An alanine, the smallest residue in the binding site, sits near the end of a helix, with valines and charged side chains nearby. It belongs to the target, a Myb/SANT-like DNA-binding domain-containing protein from oysters (Ostreidae).

Target sequence: MDAKKQRKANFSDVEVEVLVDAVGTSYKVLYGKFSPCLTNNMKTITWESVTEKVNAVSLQCTRGVVEVKKKWQDMQYAVKKKEAQRKKNLTQTGGGPSQLPMLKPWEEKVC

The binder is a 79-residue minibinder that meets the target mainly through its first strand and first helix.

Starting sequence: SPDGELVKKLDMEFVDPKNGVRIKETIELRRLKDGSISVTVTMVVSAERGAKRADVLRQLRTVIRLTSIAVPNLVRRLQ

Predicted complex (target, then binder):
Amino acid sequence: MDAKKQRKANFSDVEVEVLVDAVGTSYKVLYGKFSPCLTNNMKTITWESVTEKVNAVSLQCTRGVVEVKKKWQDMQYAVKKKEAQRKKNLTQTGGGPSQLPMLKPWEEKVC
Amino acid sequence: SPDGELVKKLDMEFVDPKNGVRIKETIELRRLKDGSISVTVTMVVSAERGAKRADVLRQLRTVIRLTSIAVPNLVRRLQ
């Protein structure tokens, strides 16, 4: 797999922290599957609001909405992968003393 | 208004359901008549009964740290 040559600056820890909090606060609007009144327009406006909050702490560049959504999706995948590996380790070792890697504070909020 | 024209408002909310601590923050930037920027930061801290003092303090420190990064950044963009 060949990565693209052009990349924007990686998200800082501060940008990540703000992103997680903003998505968490708006989670029901963004991912509320039992809310029949949600529309694509409401979700779009909400992602723009999330992006504005991230950009408040972005020092060098302005993040686009698509970039912010992709970062969130990548973070969710990484956390889910990490949790799946923990579950496999517990099952395979027969529940011995815990040596599970700790999630970072923001990773716990992503779960 | 006597305090200048509002040119930017950002509302943020920091909720940690495990700790029972919520902080709602509003950052308002106003351009004064002399051209300078006035910044007002309002924080409302809400703690459920039984919330631990250490958790309130930790959340407040986090919000203050994030605000200290955001405010200069927002001011710079208006200049």

All structures and effects described here are computed predictions, judged at the interface rather than measured. Each step alters the working design, meaning the best binder so far, and only improvements are carried forward.

## Step 1: E13V

Binder E13, on the first strand, makes a backbone hydrogen bond to target T25. No effect on affinity is expected from E13V, so E13 stays. The binder shifts, with V13 resting against target I45 and making a backbone hydrogen bond to target S49. New strand contacts seem to offset those lost by binder K8 and I69.

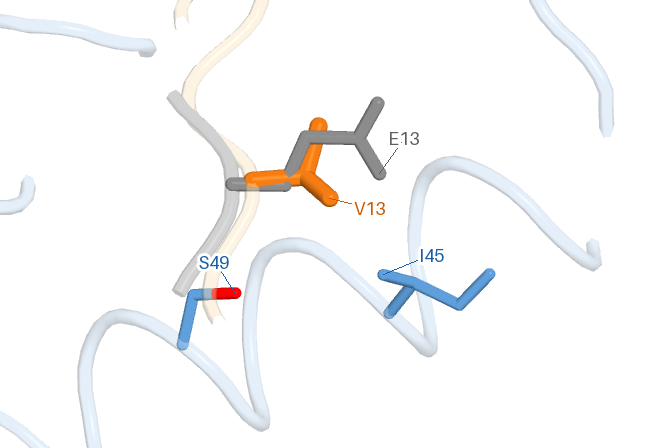
E13V near target I45 and S49, with the old binder laid onto the new pose, the old side chain gray, the new one orange and target residues blue. Each close-up shows one of several predicted models, with close polar atoms joined by dashes; the description keeps to bonds found in a majority of the models.

## Step 2: K9R, N73I, R76Q

Binder K9 grazes target E52. On the binder helix, N73 hydrogen-bonds to the backbone of target N55, A56 and S58, and R76 to that of target L59. The predicted outcome is a large loss, and the changes are dropped. The variant cannot be placed reliably. Isoleucine cannot make asparagine's side-chain hydrogen bonds, a plausible cause that this step does not isolate.

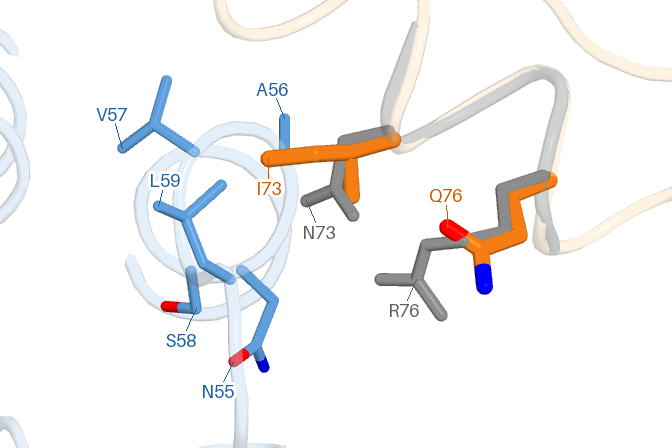
N73I and R76Q laid onto the earlier pose, beside target N55 through L59.

## Step 3: D11K, E13D, I69V

Binder D11 brushes target K53, E13 bonds to target T25, and I69 lies against target V14 and V57. This variant is predicted to bind far less strongly than the working design and is set aside. With no dependable structure, the three effects cannot be separated.

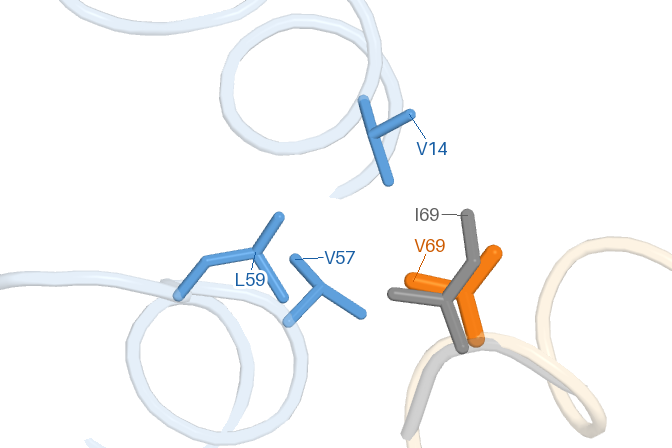
I69V laid onto the earlier pose, with target V14, V57 and L59.

## Step 4: F14Y

Binder F14, on the strand, only just reaches target D21. With F14Y, computed binding comes out about equal, so F14 remains. Tyrosine makes fuller contact with target D21, apparently to little benefit.

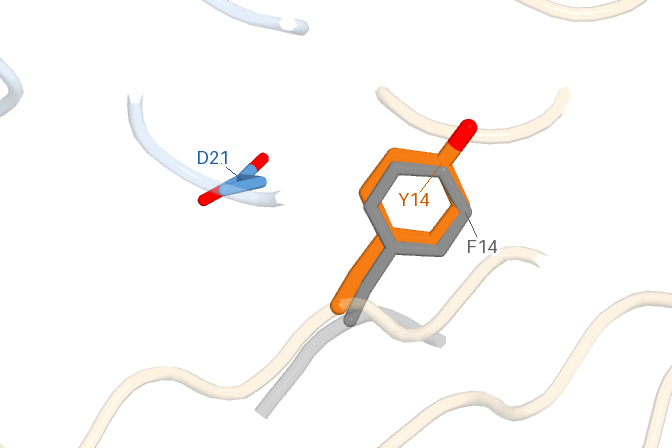
F14Y beside target D21.

## Step 5: K8E, F14Y, L66Y

Binder K8 forms a salt bridge with target E52, F14 grazes target D21, and helix residue L66 rests on target E17 and V18. Under these changes, the modelled interface becomes neither stronger nor weaker, and none is kept.

Binder Y66 adds contact with target V14 and a hydrogen bond to target D21, which Y14 also touches. However, E8 faces the like charge of target E52, and binder N73 loses its bond to target N55. Gains and losses may cancel.

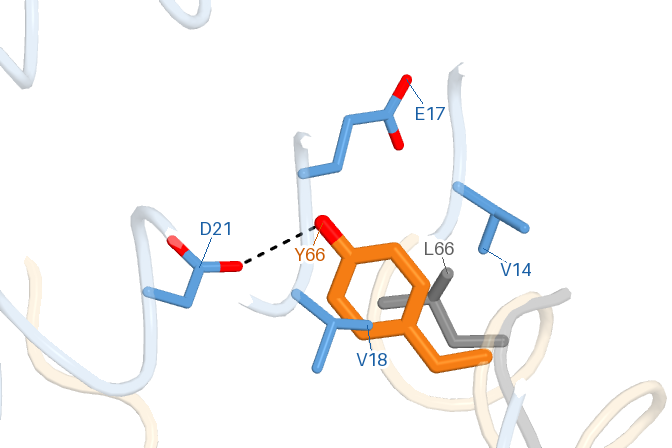
L66Y among target V14, E17, V18 and D21.

## Step 6: R77E

Binder R77, late in the helix, hydrogen-bonds to the backbone of target N55 and S58. For R77E, the predicted result is a large loss of binding, so arginine stays. No clear binding arrangement emerges. Carbonyl oxygens at the end of the target helix probably welcome a positive hydrogen-bond donor and repel glutamate.

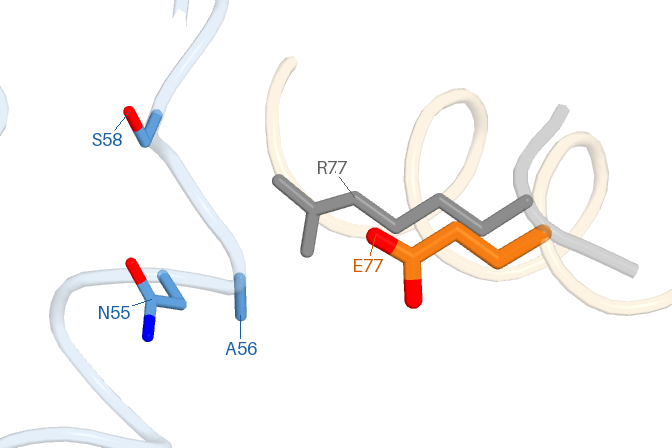
R77E near target N55, A56 and S58.

## Step 7: L10N, L66R, R77K

Binder L10 lies against target E52 and K53, L66 against target E17 and V18, and R77 bonds to the target backbone. The expected effect on affinity is detrimental, and the variant is discarded. Its placement is uncertain. Making both leucines polar may weaken packing, though lysine could also be a poor substitute for R77.

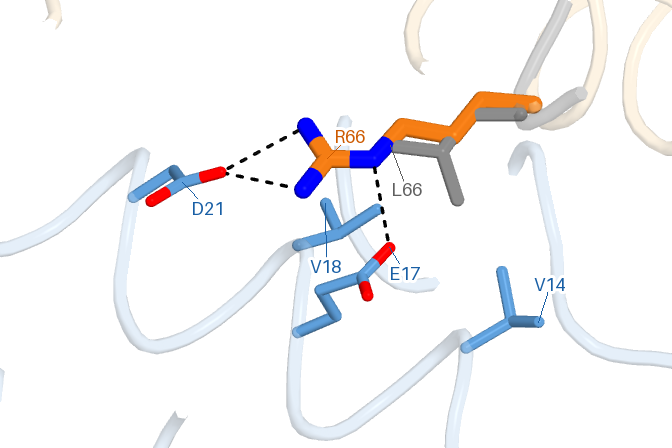
L66R with target V14, E17, V18 and D21.

## Step 8: I69V

Binder I69 reaches from the helix to target V14 and V57. Against the working design, the predicted outcome for I69V is a gain, and it is carried forward. Valine touches target V57 and L59, while binder K8 settles against target E52. The shorter side chain may let the binder seat differently. The loss in step 3 therefore probably involves its other changes.

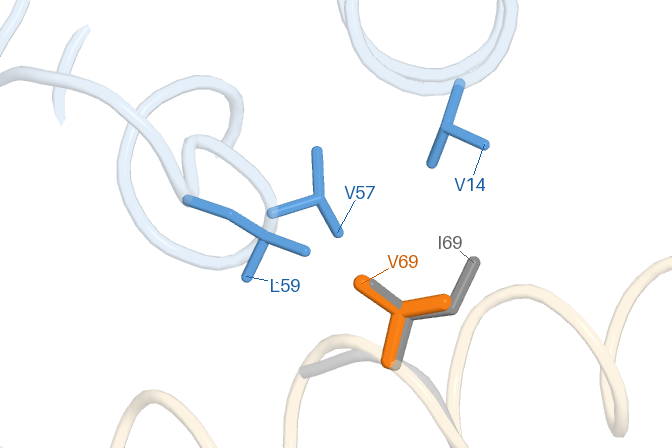
I69V beside target V14, V57 and L59.

## Step 9: L10M

Binder L10 extends from the strand to target E52 and K53. In the prediction, L10M binds much less strongly than the working design, so leucine stays. Methionine touches target E52 and A56. Binder V69 gains target V14, while K8 loses its packing against target E52. Branched leucine may fit better, but these modest shifts do not explain so large a loss.

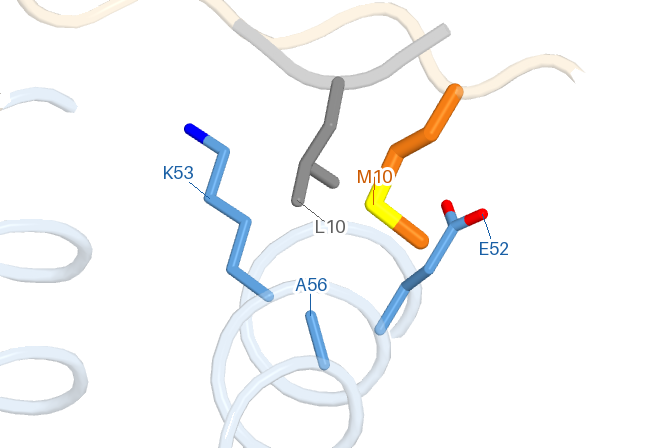
L10M with target E52, K53 and A56.

## Step 10: R65L

Binder R65, on the helix, forms a salt bridge with target E17. With R65L, computed binding comes out far weaker, and the change is dropped. The variant finds no convincing position, likely because leucine cannot pair with the target's glutamate.

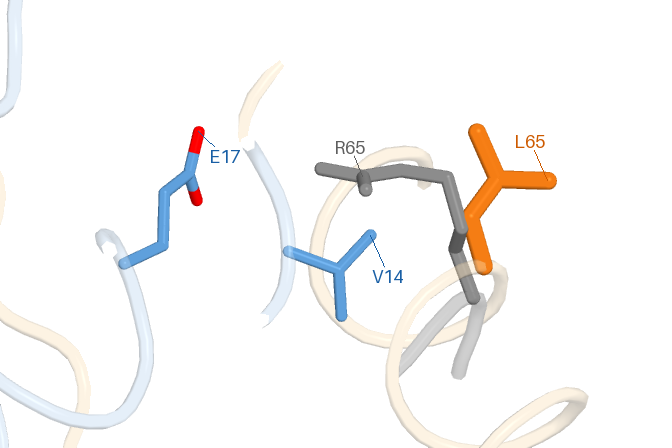
R65L near target V14 and E17.

## Step 11: L10R, E13H, L66N

In the working design, L10 contacts target E52 and K53, E13 skims target D21 and T25, and L66 meets target V14 and V18. Under these changes, the interface is expected to become much weaker, so none is kept. No trustworthy complex results. Arginine near target K53 and asparagine against the valines are both plausible culprits.

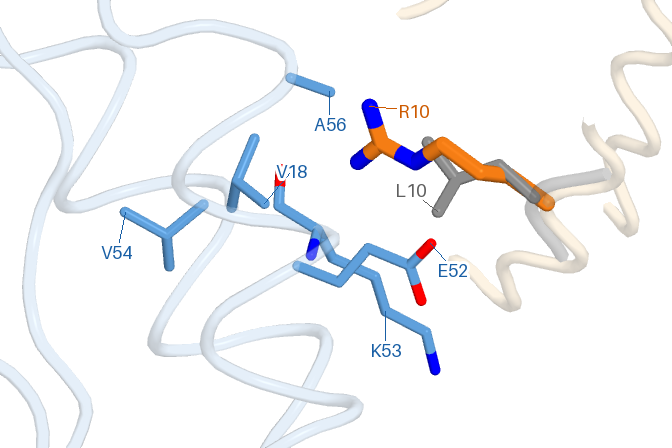
L10R laid onto the earlier pose, near target V18, E52, K53 and A56.

## Step 12: A70D

Binder A70, on the helix, sits against target A56, the site's alanine. The computed result for A70D is a large loss relative to the working design, which keeps A70. The new contacts cannot be established, but this close approach probably leaves little room for a larger, charged group.

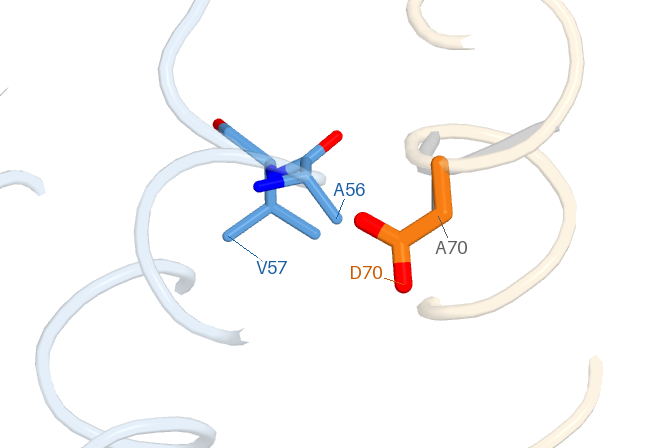
A70D laid onto the earlier pose, facing target A56 and V57.

## Step 13: L10Y, R76H, R77V

Binder L10 rests on target E52 and K53, R76 grazes target L59, and R77 bonds to the backbone of target N55 and S58. The predicted effect on affinity is strongly detrimental, and the changes are dropped. The binding geometry is unresolved. Tyrosine may crowd the strand's contact, and valine cannot replace arginine's hydrogen bonds.

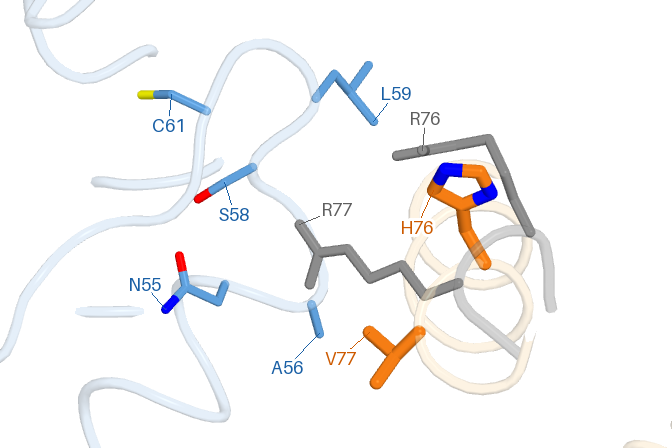
R77V and R76H laid onto the earlier pose, near target N55, S58 and L59.

## Step 14: E13D

Binder E13 makes only glancing contact with target D21 and T25. The modelled outcome for E13D is a large loss, so E13 stays. The variant has no reliable placement, and such light contacts do not explain why. Since valine is tolerated in step 1, aspartate's poor fit to strand structure is one possibility.

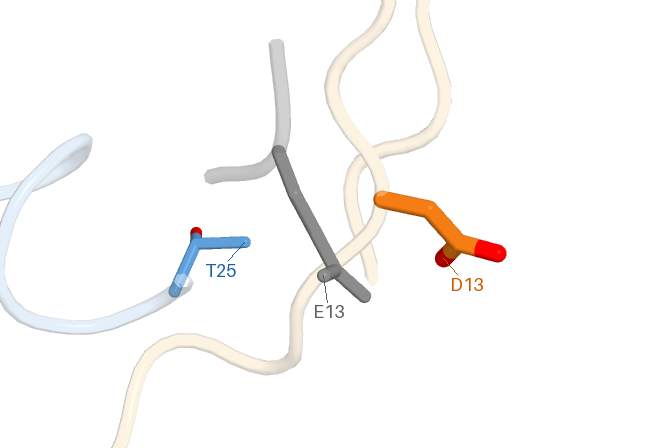
E13D laid onto the earlier pose, beside target T25.

## Step 15: K9R, V41I, V69I

Binder K9 and V41, the latter on the third strand, have no consistent target contact, while V69 touches target V57 and L59. This variant is predicted to bind more strongly and becomes the working design.

Binder R9 brushes target E52, I41 stays off the interface, and I69 returns to target V14 and V57. Binder E13 gains packing and a backbone hydrogen bond with target T25. No single change can take the credit, but the reversal of step 8 suggests that the preference at position 69 may depend on context.

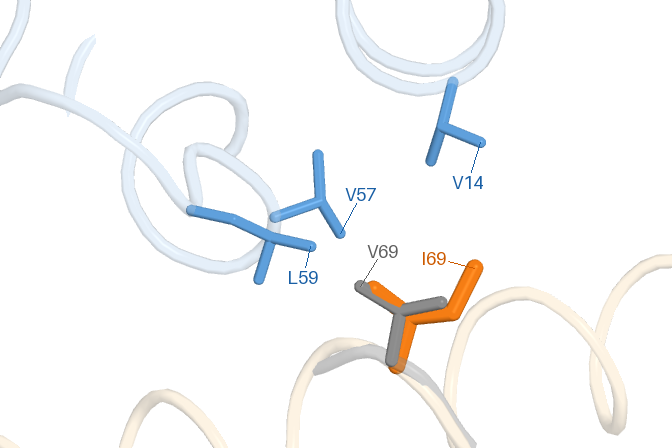
V69I with target V14, V57 and L59.

## Step 16: A70K

Binder A70 still faces target A56. With A70K, predicted binding comes out far weaker, and alanine remains. The variant cannot be positioned with confidence. Both charges now fare badly here, which points to crowding or the cost of burying any charge.

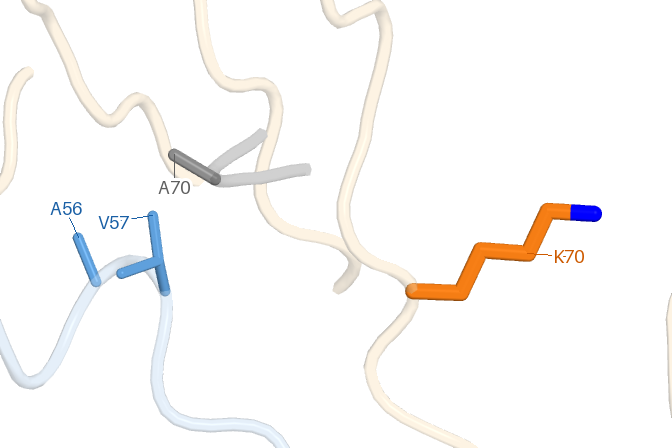
A70K laid onto the earlier pose, facing target A56 and V57.

## Step 17: T62R

Binder T62, on the helix, scarcely reaches target E17. Under T62R, the modelled interface becomes stronger, and the change is kept. Arginine lies along target E17 and forms salt bridges with it and target D21. Reaching this acidic pair seems to outweigh the nearby positive charge of target K109 and the loss of binder E13's hydrogen bond to target T25.

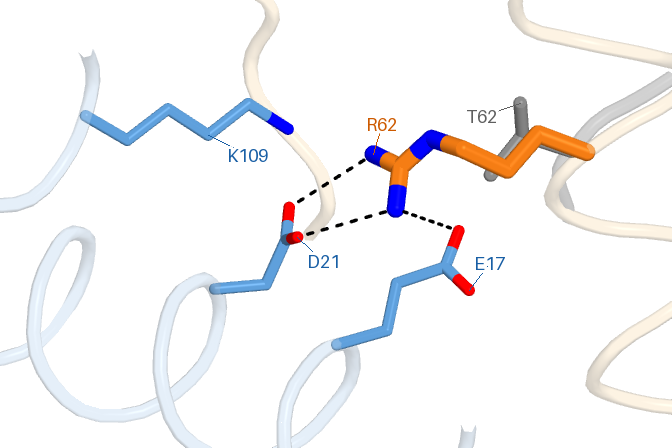
T62R with target E17, D21 and K109.

## Step 18: R77S

Binder R77 still bonds to the backbone of target N55 and S58. For R77S, the computed result is a loss of binding, so R77 is retained. Serine makes no lasting target contact, and binder N73 loses its bond to target N55 and its contact with target L59. Arginine may thus also steady its neighbour.

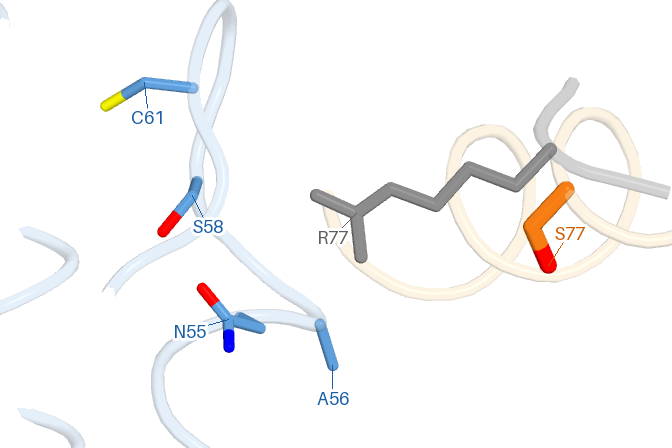
R77S near target N55, A56, S58 and C61.

## What the target wants

The best design overall comes from step 17. It carries K9R, V41I and T62R, has a confidently modelled interface, and is predicted to bind far better than the start.

Final sequence: SPDGELVKRLDMEFVDPKNGVRIKETIELRRLKDGSISVTITMVVSAERGAKRADVLRQLRRVIRLTSIAVPNLVRRLQ

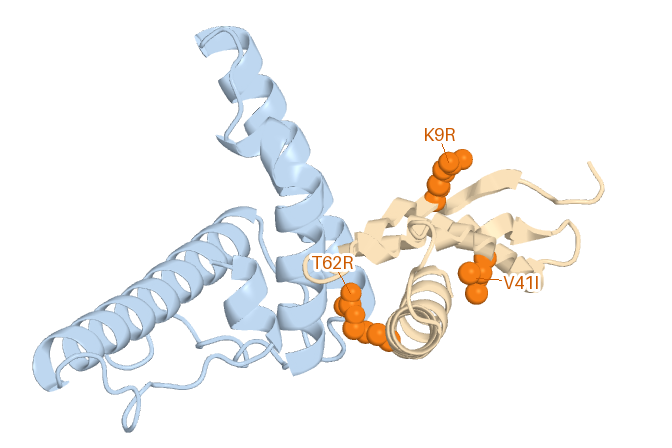
The final complex, with the target pale blue, the binder pale orange and the side chains changed by K9R, V41I and T62R as orange spheres.

The predictions favor a binder helix with arginines at 62 and 65 facing the target's acidic patch, where both pair with E17 and R62 also reaches D21. Its middle suits nonpolar side chains: leucine at 66 and isoleucine or valine at 69 against the target's valines, then a small alanine at 70 against target A56. Toward its end, hydrogen-bond donors hold the target backbone around N55 and S58, with direct support for binder R77 and less certain support for N73.

On the binder strand, the predictions favor leucine at 10 against target E52 and K53. Binder K8 and loop residue K18 form salt bridges with target E52 and E108, though neither is tested alone. The binder changes to avoid are a larger, charged residue at 70, removal of arginine at 65 or 77, methionine at 10 and aspartate at 13.